# Mutating a minibinder against citrate lyase acyl carrier protein

The target is the acyl carrier protein of citrate lyase from Clostridia.

Target sequence: MISSKAGTEEKNDCIIEMEPLNKGEGIKIEIESPIRKQFGRHIRNTVMEVLKERGIEDVKVRVIDKKALEFTIRARMETAIERSGGEKSETSANTFVCAGK

The binder is a helical miniprotein of 92 residues.

Starting design: DEESAKEIAKLYKELAKLKKKLGSSSLFRALQRAIGGGPPSKRALKAMKIMQQMQDVNLKLLEVADDESEEEVDKNIDKFLKLQRKAMKRRQ

Predicted structure:
């Protein structure tokens, strides 16, 4: 697994940065969002769900959020995981939610 | 306090209008199909824009909320988060 990045700083988008950690360090999530107070828990839960679904256990994830909807966050997470060389799941219609950036 | 309550009421009215537009079965279903892997359509793009507008209203609600209104604003935002989850379910 290598470090990876997906997404943009555009409105209603987010940037996902992934960095591998040593075995046993677990998952560390850092969130930068203008709406962090209420949506921070939601963003964290979304990131955790994707990581668990993909079986990733030792990673640091940094989220730079520009008011992204959940399906945008998920799409950017999937792209970042793919770029990291982590286990991929088949994804559909990412061109609508994520254009591969 | 009273100014805050007036602004919150305005924002709830705007949110209700957006929910009504999106609640058209054709718009919301088009969004569900596009998220679920179907080809995007003009209706799906319109529905996406409405969802993004609702997010903008939620941000304004959080900005205006005081300690007395925060819990109710949080409950309404939780409803919107559930709506986002519903949009991610497969259409029938």
């Amino acid at each position: 697994m290598i470090s990876s990045k997906a997404g943009t700083e555009e409105k209603n988008d987010c940037i996902i940065e992934m960095e591998p950690l040593n075995k046993g360090e677990g998952i560390k999530i850092e969130i930068e969002s203008p709406i962090r107070k209420q949506f921070g828990r939601h963003i964290r839960n979304t990131v955790m769900e994707v990581l668990k679904e993909r079986g990733i256990e030792d990673v640091k994830v940094r989220v730079i959020d520009k008011k992204a909807l959940e399906f945008t966050i998920r799409a950017r997470m999937e792209t970042a995981i793919e770029r990291s060389g982590g286990e991929k799941s088949e994804t559909s219609a990412n061109t609508f939610v994520c254009a591969g950036k | 306090d009273e100014e805050s309550a007036k602004e919150i009421a305005k924002l709830y009215k705007e949110l209700a209008k957006l929910k009504k537009k999106l609640g058209s079965s054709s718009l919301f279903r088009a969004l569900q199909r596009a998220i679920g892997g179907g080809p995007p359509s003009k209706r799906a793009l319109k529905a996406m824009k409405i969802m993004q507008q609702m997010q903008d209203v939620n941000l304004k609600l959080l900005e205006v909320a005081d300690d007395e209104s925060e819990e109710e604003v949080d409950k309404n935002i939780d409803k919107f988060l559930k709506l986002q989850r519903k949009a991610m379910k497969r259409r029938q």

The site on the target combines helical residues (Q38, F39, H42, E70, F71, R74), loop residues (I35, K67, L69, F96) and the strand residue N12, so it offers aromatic and aliphatic surface alongside charged side chains. The binder meets it mainly with helices 2, 3 and 4. All structures and binding effects described here are model predictions, and experiments might show something different.

Each mutant is compared with the parent, meaning the best design up to that point. Mutations are always in the binder, and residues belong to the binder unless marked as the target's.

## L to Q at position 81

Changing L to Q at position 81 is predicted to impair binding. L81, in helix 4, lies against target F39 and H42, and glutamine reaches the same residues. The difference is probably chemical: a polar amide is a poorer partner than leucine for an aromatic surface.

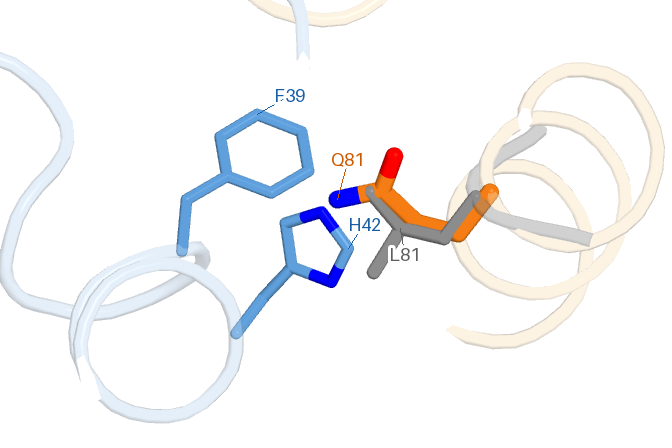
L to Q at position 81 beside target F39 and H42, with the old side chain in gray, the new one in orange and target residues in blue. Throughout, dashed lines are the polar contacts of just the one model drawn; some don't hold up in repeat predictions, and the text doesn't count them.

## G to S at position 37

With G to S at position 37, predicted binding is greatly reduced. G37 sits in the loop after helix 2 and has no consistent target contact, yet the mutant cannot be placed on the target with confidence. The loop may favor a backbone shape that glycine adopts easily, though the contacts cannot establish this.

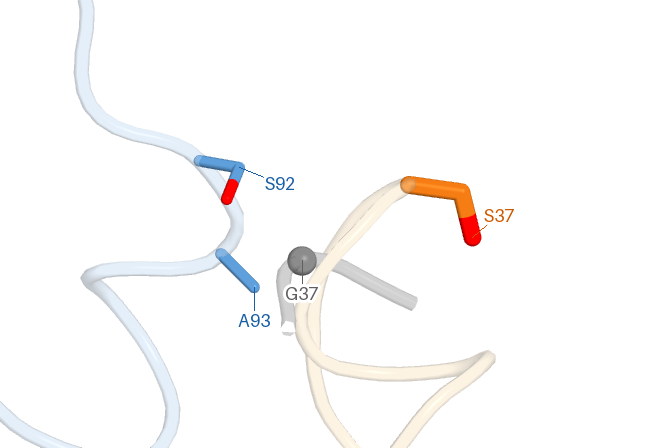
G to S at position 37, with the mutant overlaid on the parent's pose near target S92 and A93.

## L to V at position 31

The mutant with L to V at position 31 underperforms in silico. L31 extends from helix 2 to target F96, whereas the shorter valine makes no lasting contact. A34, A44 and M48 also lose touch with that ring, suggesting that leucine helps organize a hydrophobic cradle around it.

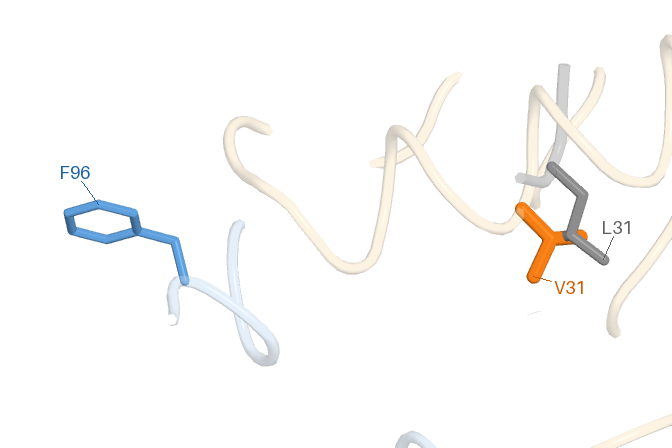
L to V at position 31, shown with target F96.

## D to E at position 78

The mutation D to E at position 78 is predicted to improve binding. Neither acid holds a contact with the target from this helix 4 position, and F80 loses its packing against target L69, so the contacts do not explain the gain. Glutamate generally suits helices better than aspartate, which may contribute. E78 is carried forward in the new parent.

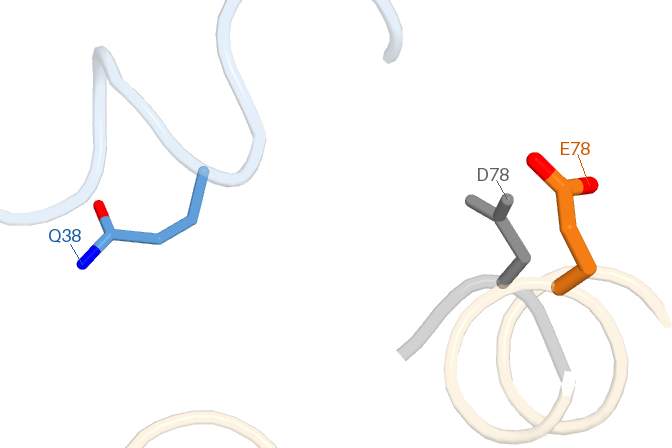
D to E at position 78, shown with target Q38.

## I to W at position 35

Replacing I with W at position 35 is predicted to be strongly deleterious. In the parent, this helix 2 isoleucine rests against target F71 and F96, and its backbone hydrogen-bonds to target N94. Tryptophan lies against target R74 and N94 instead, probably because it cannot fit between the rings. The changes spread: A44 leaves target F96, and D56 switches its salt bridge from target K67 to K11.

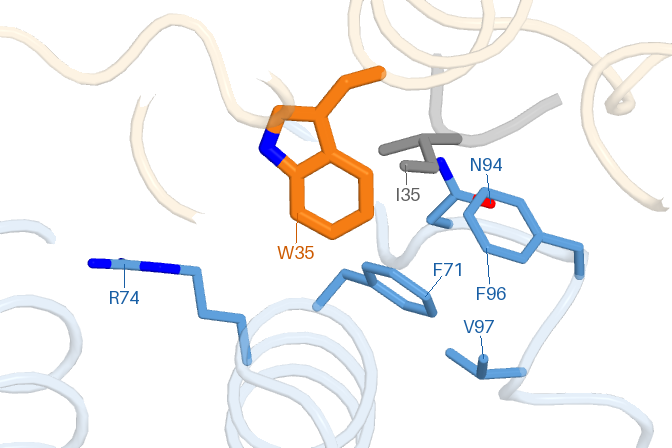
I to W at position 35 among target F71, R74, N94, F96 and V97.

## L to M at position 81

Predicted binding is reduced by L to M at position 81. Methionine still touches target F39 and H42. Elsewhere, F80 regains target L69 while L59 loses target Q38. Since methionine is hydrophobic, polarity cannot be the whole story here, and leucine's particular shape seems to matter.

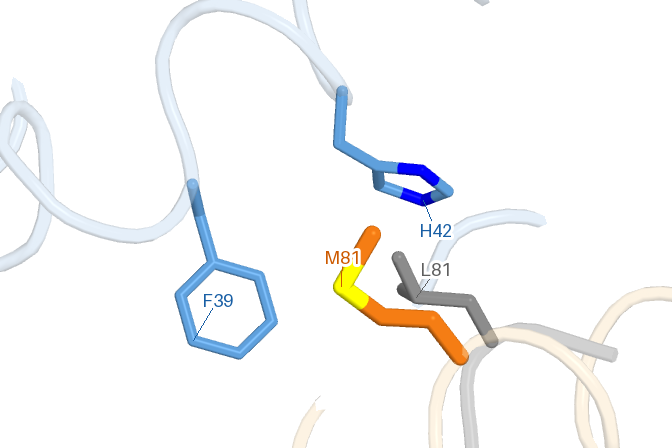
L to M at position 81, next to target F39 and H42.

## I to Q at position 35

With I to Q at position 35, the mutant underperforms by a wide margin in silico. Glutamine keeps none of isoleucine's contacts, and the binder shifts on the target. L31 and A44 come away from target F96, and the backbone hydrogen bond from A34 to target N94 disappears. A polar side chain apparently cannot anchor helix 2 against the aromatic rings.

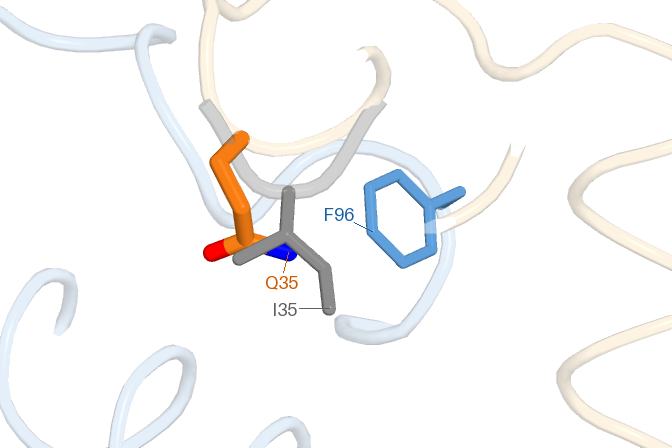
I to Q at position 35 near target F96, with the parent overlaid on the mutant's pose.

## N to L at position 58

The change N to L at position 58 is predicted to be beneficial. Neither side chain engages the target from this spot in helix 3, although F80 recovers its contact with target L69. Leucine favors helices much more than asparagine does, so the benefit may come indirectly from a steadier binder. L58 joins E78 in the parent.

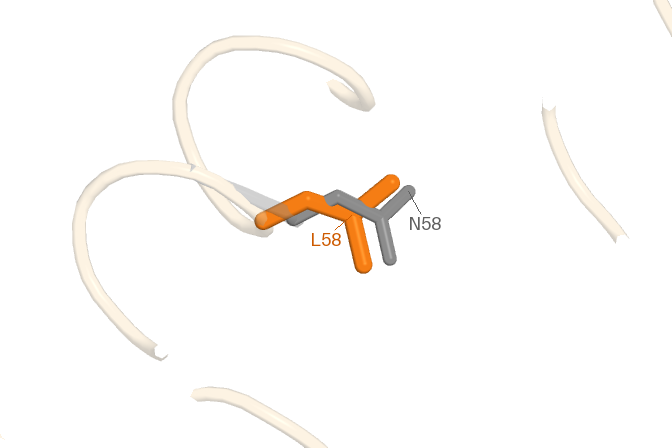
N to L at position 58, with no target residue near enough to draw.

## M to E at position 51 and Q to L at position 55

Together, M to E at position 51 and Q to L at position 55 are predicted to impair binding severely. In the parent's helix 3, M51 only grazes target L69, while Q55 hydrogen-bonds to the backbone of target K67. The mutant has no reliable binding pose. Leucine's side chain cannot form that bond, and glutamate brings a charge near a hydrophobic residue, so either or both could be responsible.

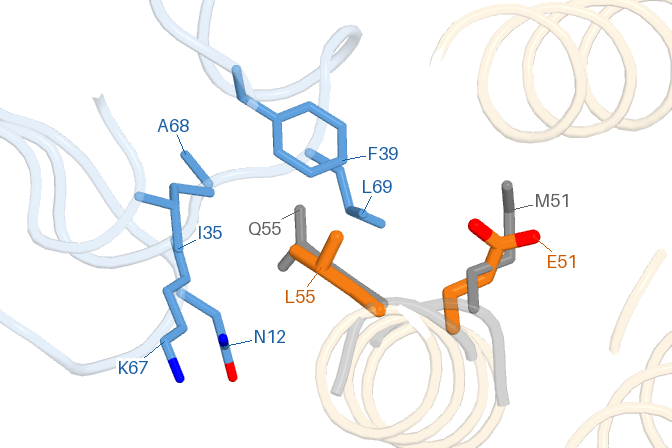
M to E at position 51 and Q to L at position 55, with target N12, I35, F39, K67, A68 and L69.

## I to M at position 35 and G to W at position 37

The mutant combining I to M at position 35 with G to W at position 37 underperforms in silico. Methionine keeps the contact with target F71 but loses the backbone hydrogen bond to target N94. Tryptophan, like glycine, finds no stable partner. Q55 gains contact with target L69, and D56 loses its salt bridge to target K67.

Neither mutation can be blamed alone. Still, the predicted loss is smaller than with serine at position 37, so simple crowding is unlikely to explain that earlier result.

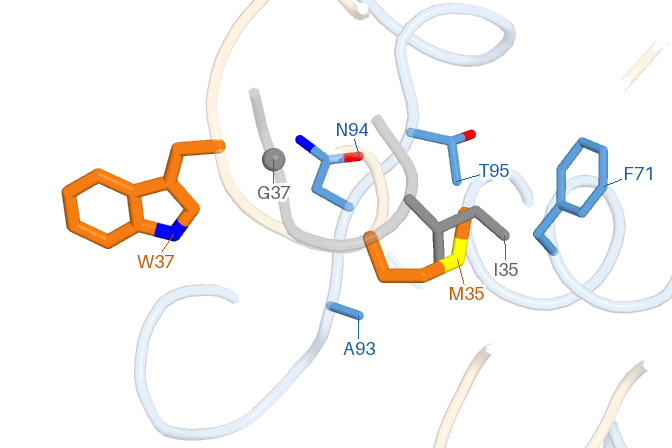
I to M at position 35 and G to W at position 37, with target F71, A93, N94 and T95.

## M to E at position 48 and I to V at position 77

Predicted binding is improved by M to E at position 48 together with I to V at position 77. In helix 3, glutamate lies against target F71 and F96 as methionine did, presumably using its short hydrocarbon stem. In helix 4, the smaller valine preserves isoleucine's contact with target F39. The unchanged partners leave the gain unexplained, and neither mutation can take sole credit. Both pass into the parent.

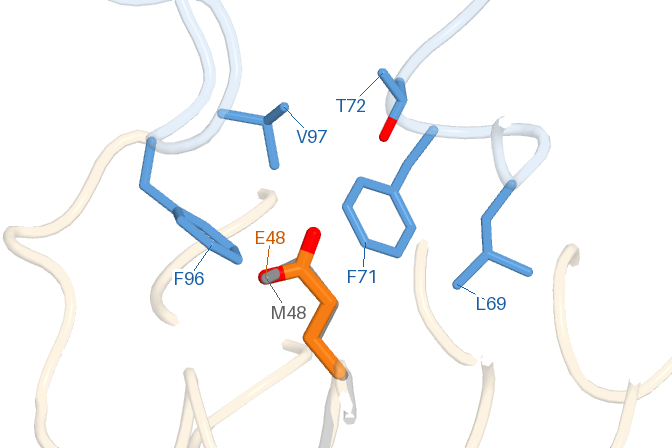
M to E at position 48, surrounded by target L69, F71, T72, F96 and V97.

## L to I at position 81

The mutation L to I at position 81 is predicted to be deleterious. Contacts with target F39 and H42 persist, and Q55 now also touches target F39. Isoleucine matches leucine in size but branches closer to the backbone. Taken with glutamine and methionine, this suggests that touching these rings is not enough, and that leucine fits them or its own helix better.

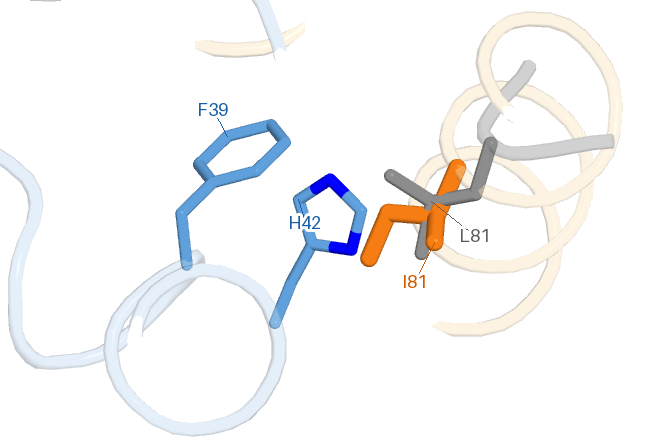
L to I at position 81, beside target F39 and H42.

## Q to L at position 52

Predicted binding is essentially unchanged by Q to L at position 52. Both side chains reach from helix 3 to target N12 and L69, so the amide seems dispensable. A44 and L45 pick up target F96 and A99, respectively, while L31 loses target F71 and F80 loses target L69. The parent keeps Q52.

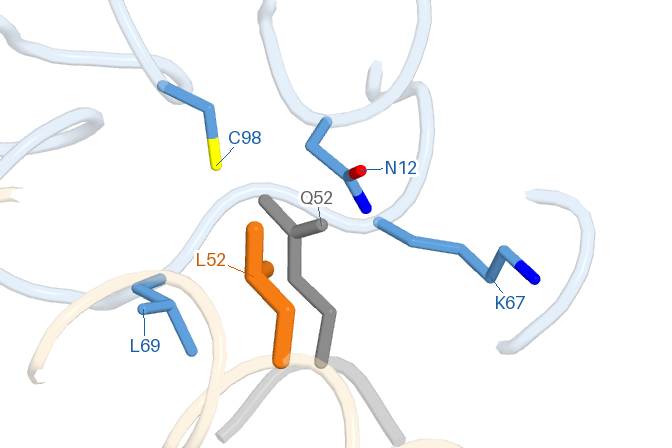
Q to L at position 52, with target N12, K67, L69 and C98.

## P to I at position 40

Changing P to I at position 40 is predicted to be neutral. Either residue leans on target F96 from the loop before helix 3, although L31 loses target F71 in the mutant. A nonpolar side chain appears sufficient here, even without proline's rigidity. P40 stays.

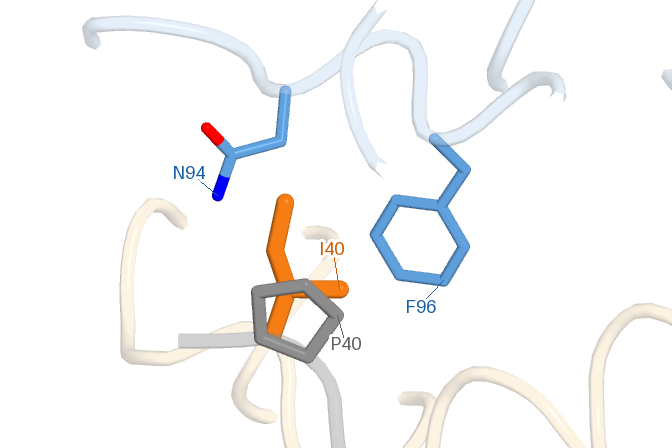
P to I at position 40, near target N94 and F96.

## L to A at position 45

With L to A at position 45, the mutant performs about as well as the parent in silico. Trimming this helix 3 side chain removes its contact with target F96, and P40 loses that contact too. These contacts appear to contribute little, unlike that of L31 with the same ring. The mutation is not kept.

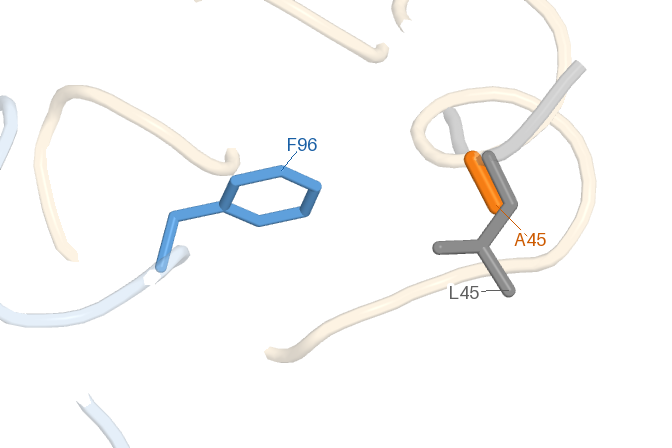
L to A at position 45, shown with target F96.

## L to K at position 45

The mutation L to K at position 45 also leaves predicted binding about the same. Lysine merely brushes target F96, where leucine packed against it. Tolerance of both a small and a charged residue suggests a position at the rim of the interface. The parent retains L45.

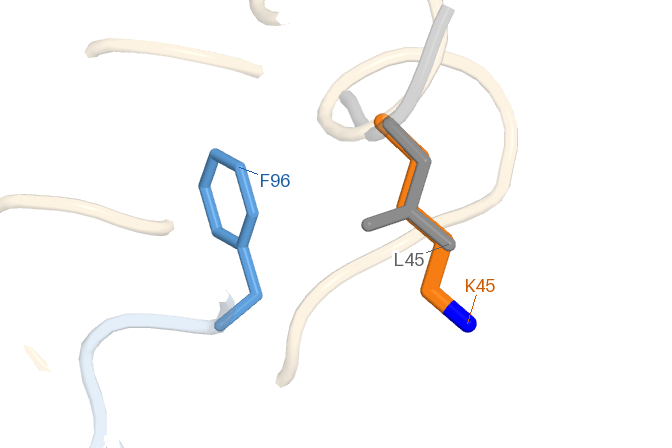
L to K at position 45, shown with target F96.

## E to N at position 48

Replacing E with N at position 48 is predicted to be neutral. Asparagine still meets target F71 and F96, so the negative charge seems unnecessary. The backbone of G38 gains a hydrogen bond to target T95, while L31 loses target F71 and Q52 loses target L69. E48 remains in the parent.

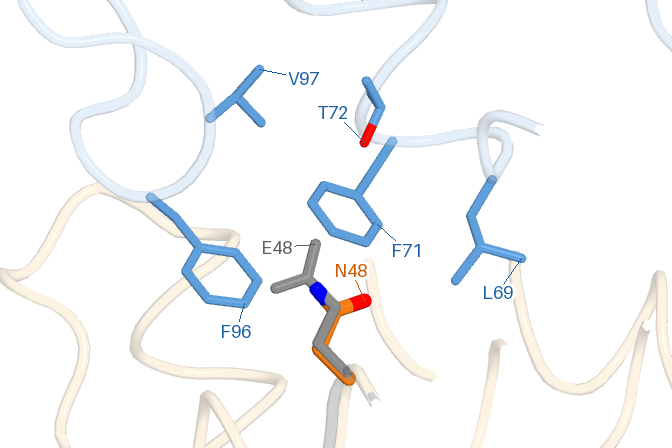
E to N at position 48 among target L69, F71, T72, F96 and V97.

## Q to E at position 52

Predicted binding is about the same with Q to E at position 52. Glutamate keeps the contacts with target N12 and L69. Neutral polar, hydrophobic and acidic side chains all serve here, which suggests that the position is not chemically selective. The parent is unchanged.

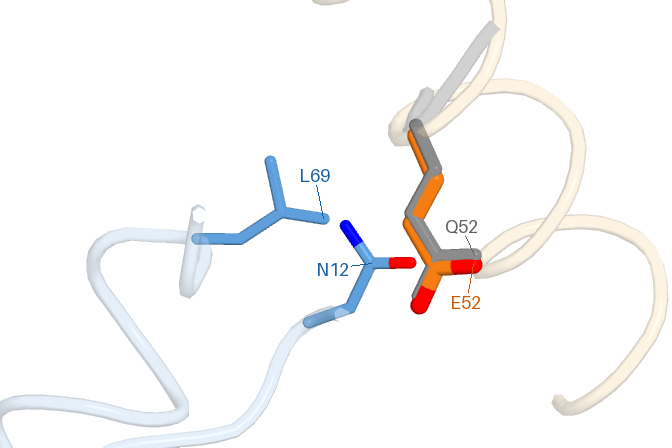
Q to E at position 52, beside target N12 and L69.

## The best design

The best design carries D to E at position 78, N to L at position 58, M to E at position 48 and I to V at position 77. It far outperforms the starting design in silico, and its interface is predicted with confidence.

Final sequence: DEESAKEIAKLYKELAKLKKKLGSSSLFRALQRAIGGGPPSKRALKAEKIMQQMQDVLLKLLEVADDESEEEVDKNVEKFLKLQRKAMKRRQ

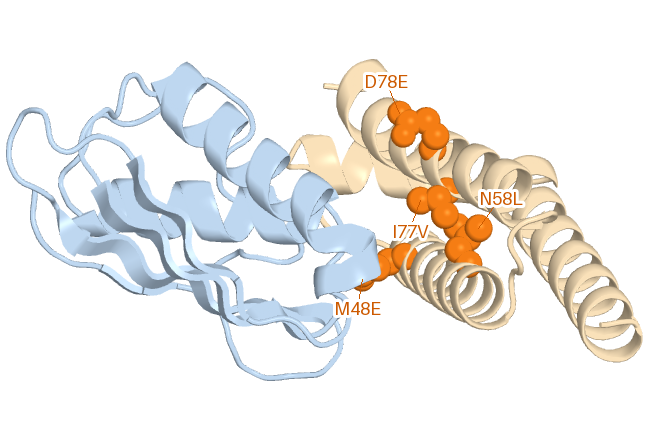
The whole final complex, with the target in pale blue, the binder in pale orange and side chains that differ from the start as orange spheres.

## What this target wants from a binder

The predictions favor well-fitted aliphatic side chains on the target's aromatic patches. Target F71 and F96 are best met by L31 and I35, so avoid shortening the former or making the latter bulky or polar. Against target F39 and H42, position 81 favors leucine even over similar hydrophobic residues, with V77 packing alongside.

Between these patches, Q55 hydrogen-bonds to the backbone of target K67 and D56 pairs with its charge. Q84 hydrogen-bonds to the backbone of target E70, and R85 forms a salt bridge with its side chain. None of these binder residues is mutated alone, so their individual value is uncertain. The predictions do argue against changing M51 and Q55 together to glutamate and leucine, and favor keeping G37 in its loop.

Positions 40, 45, 48 and 52 touch the target but tolerate the alternatives tried in the final background. Away from direct contact, the predictions favor the helix-friendly residues L58 and E78.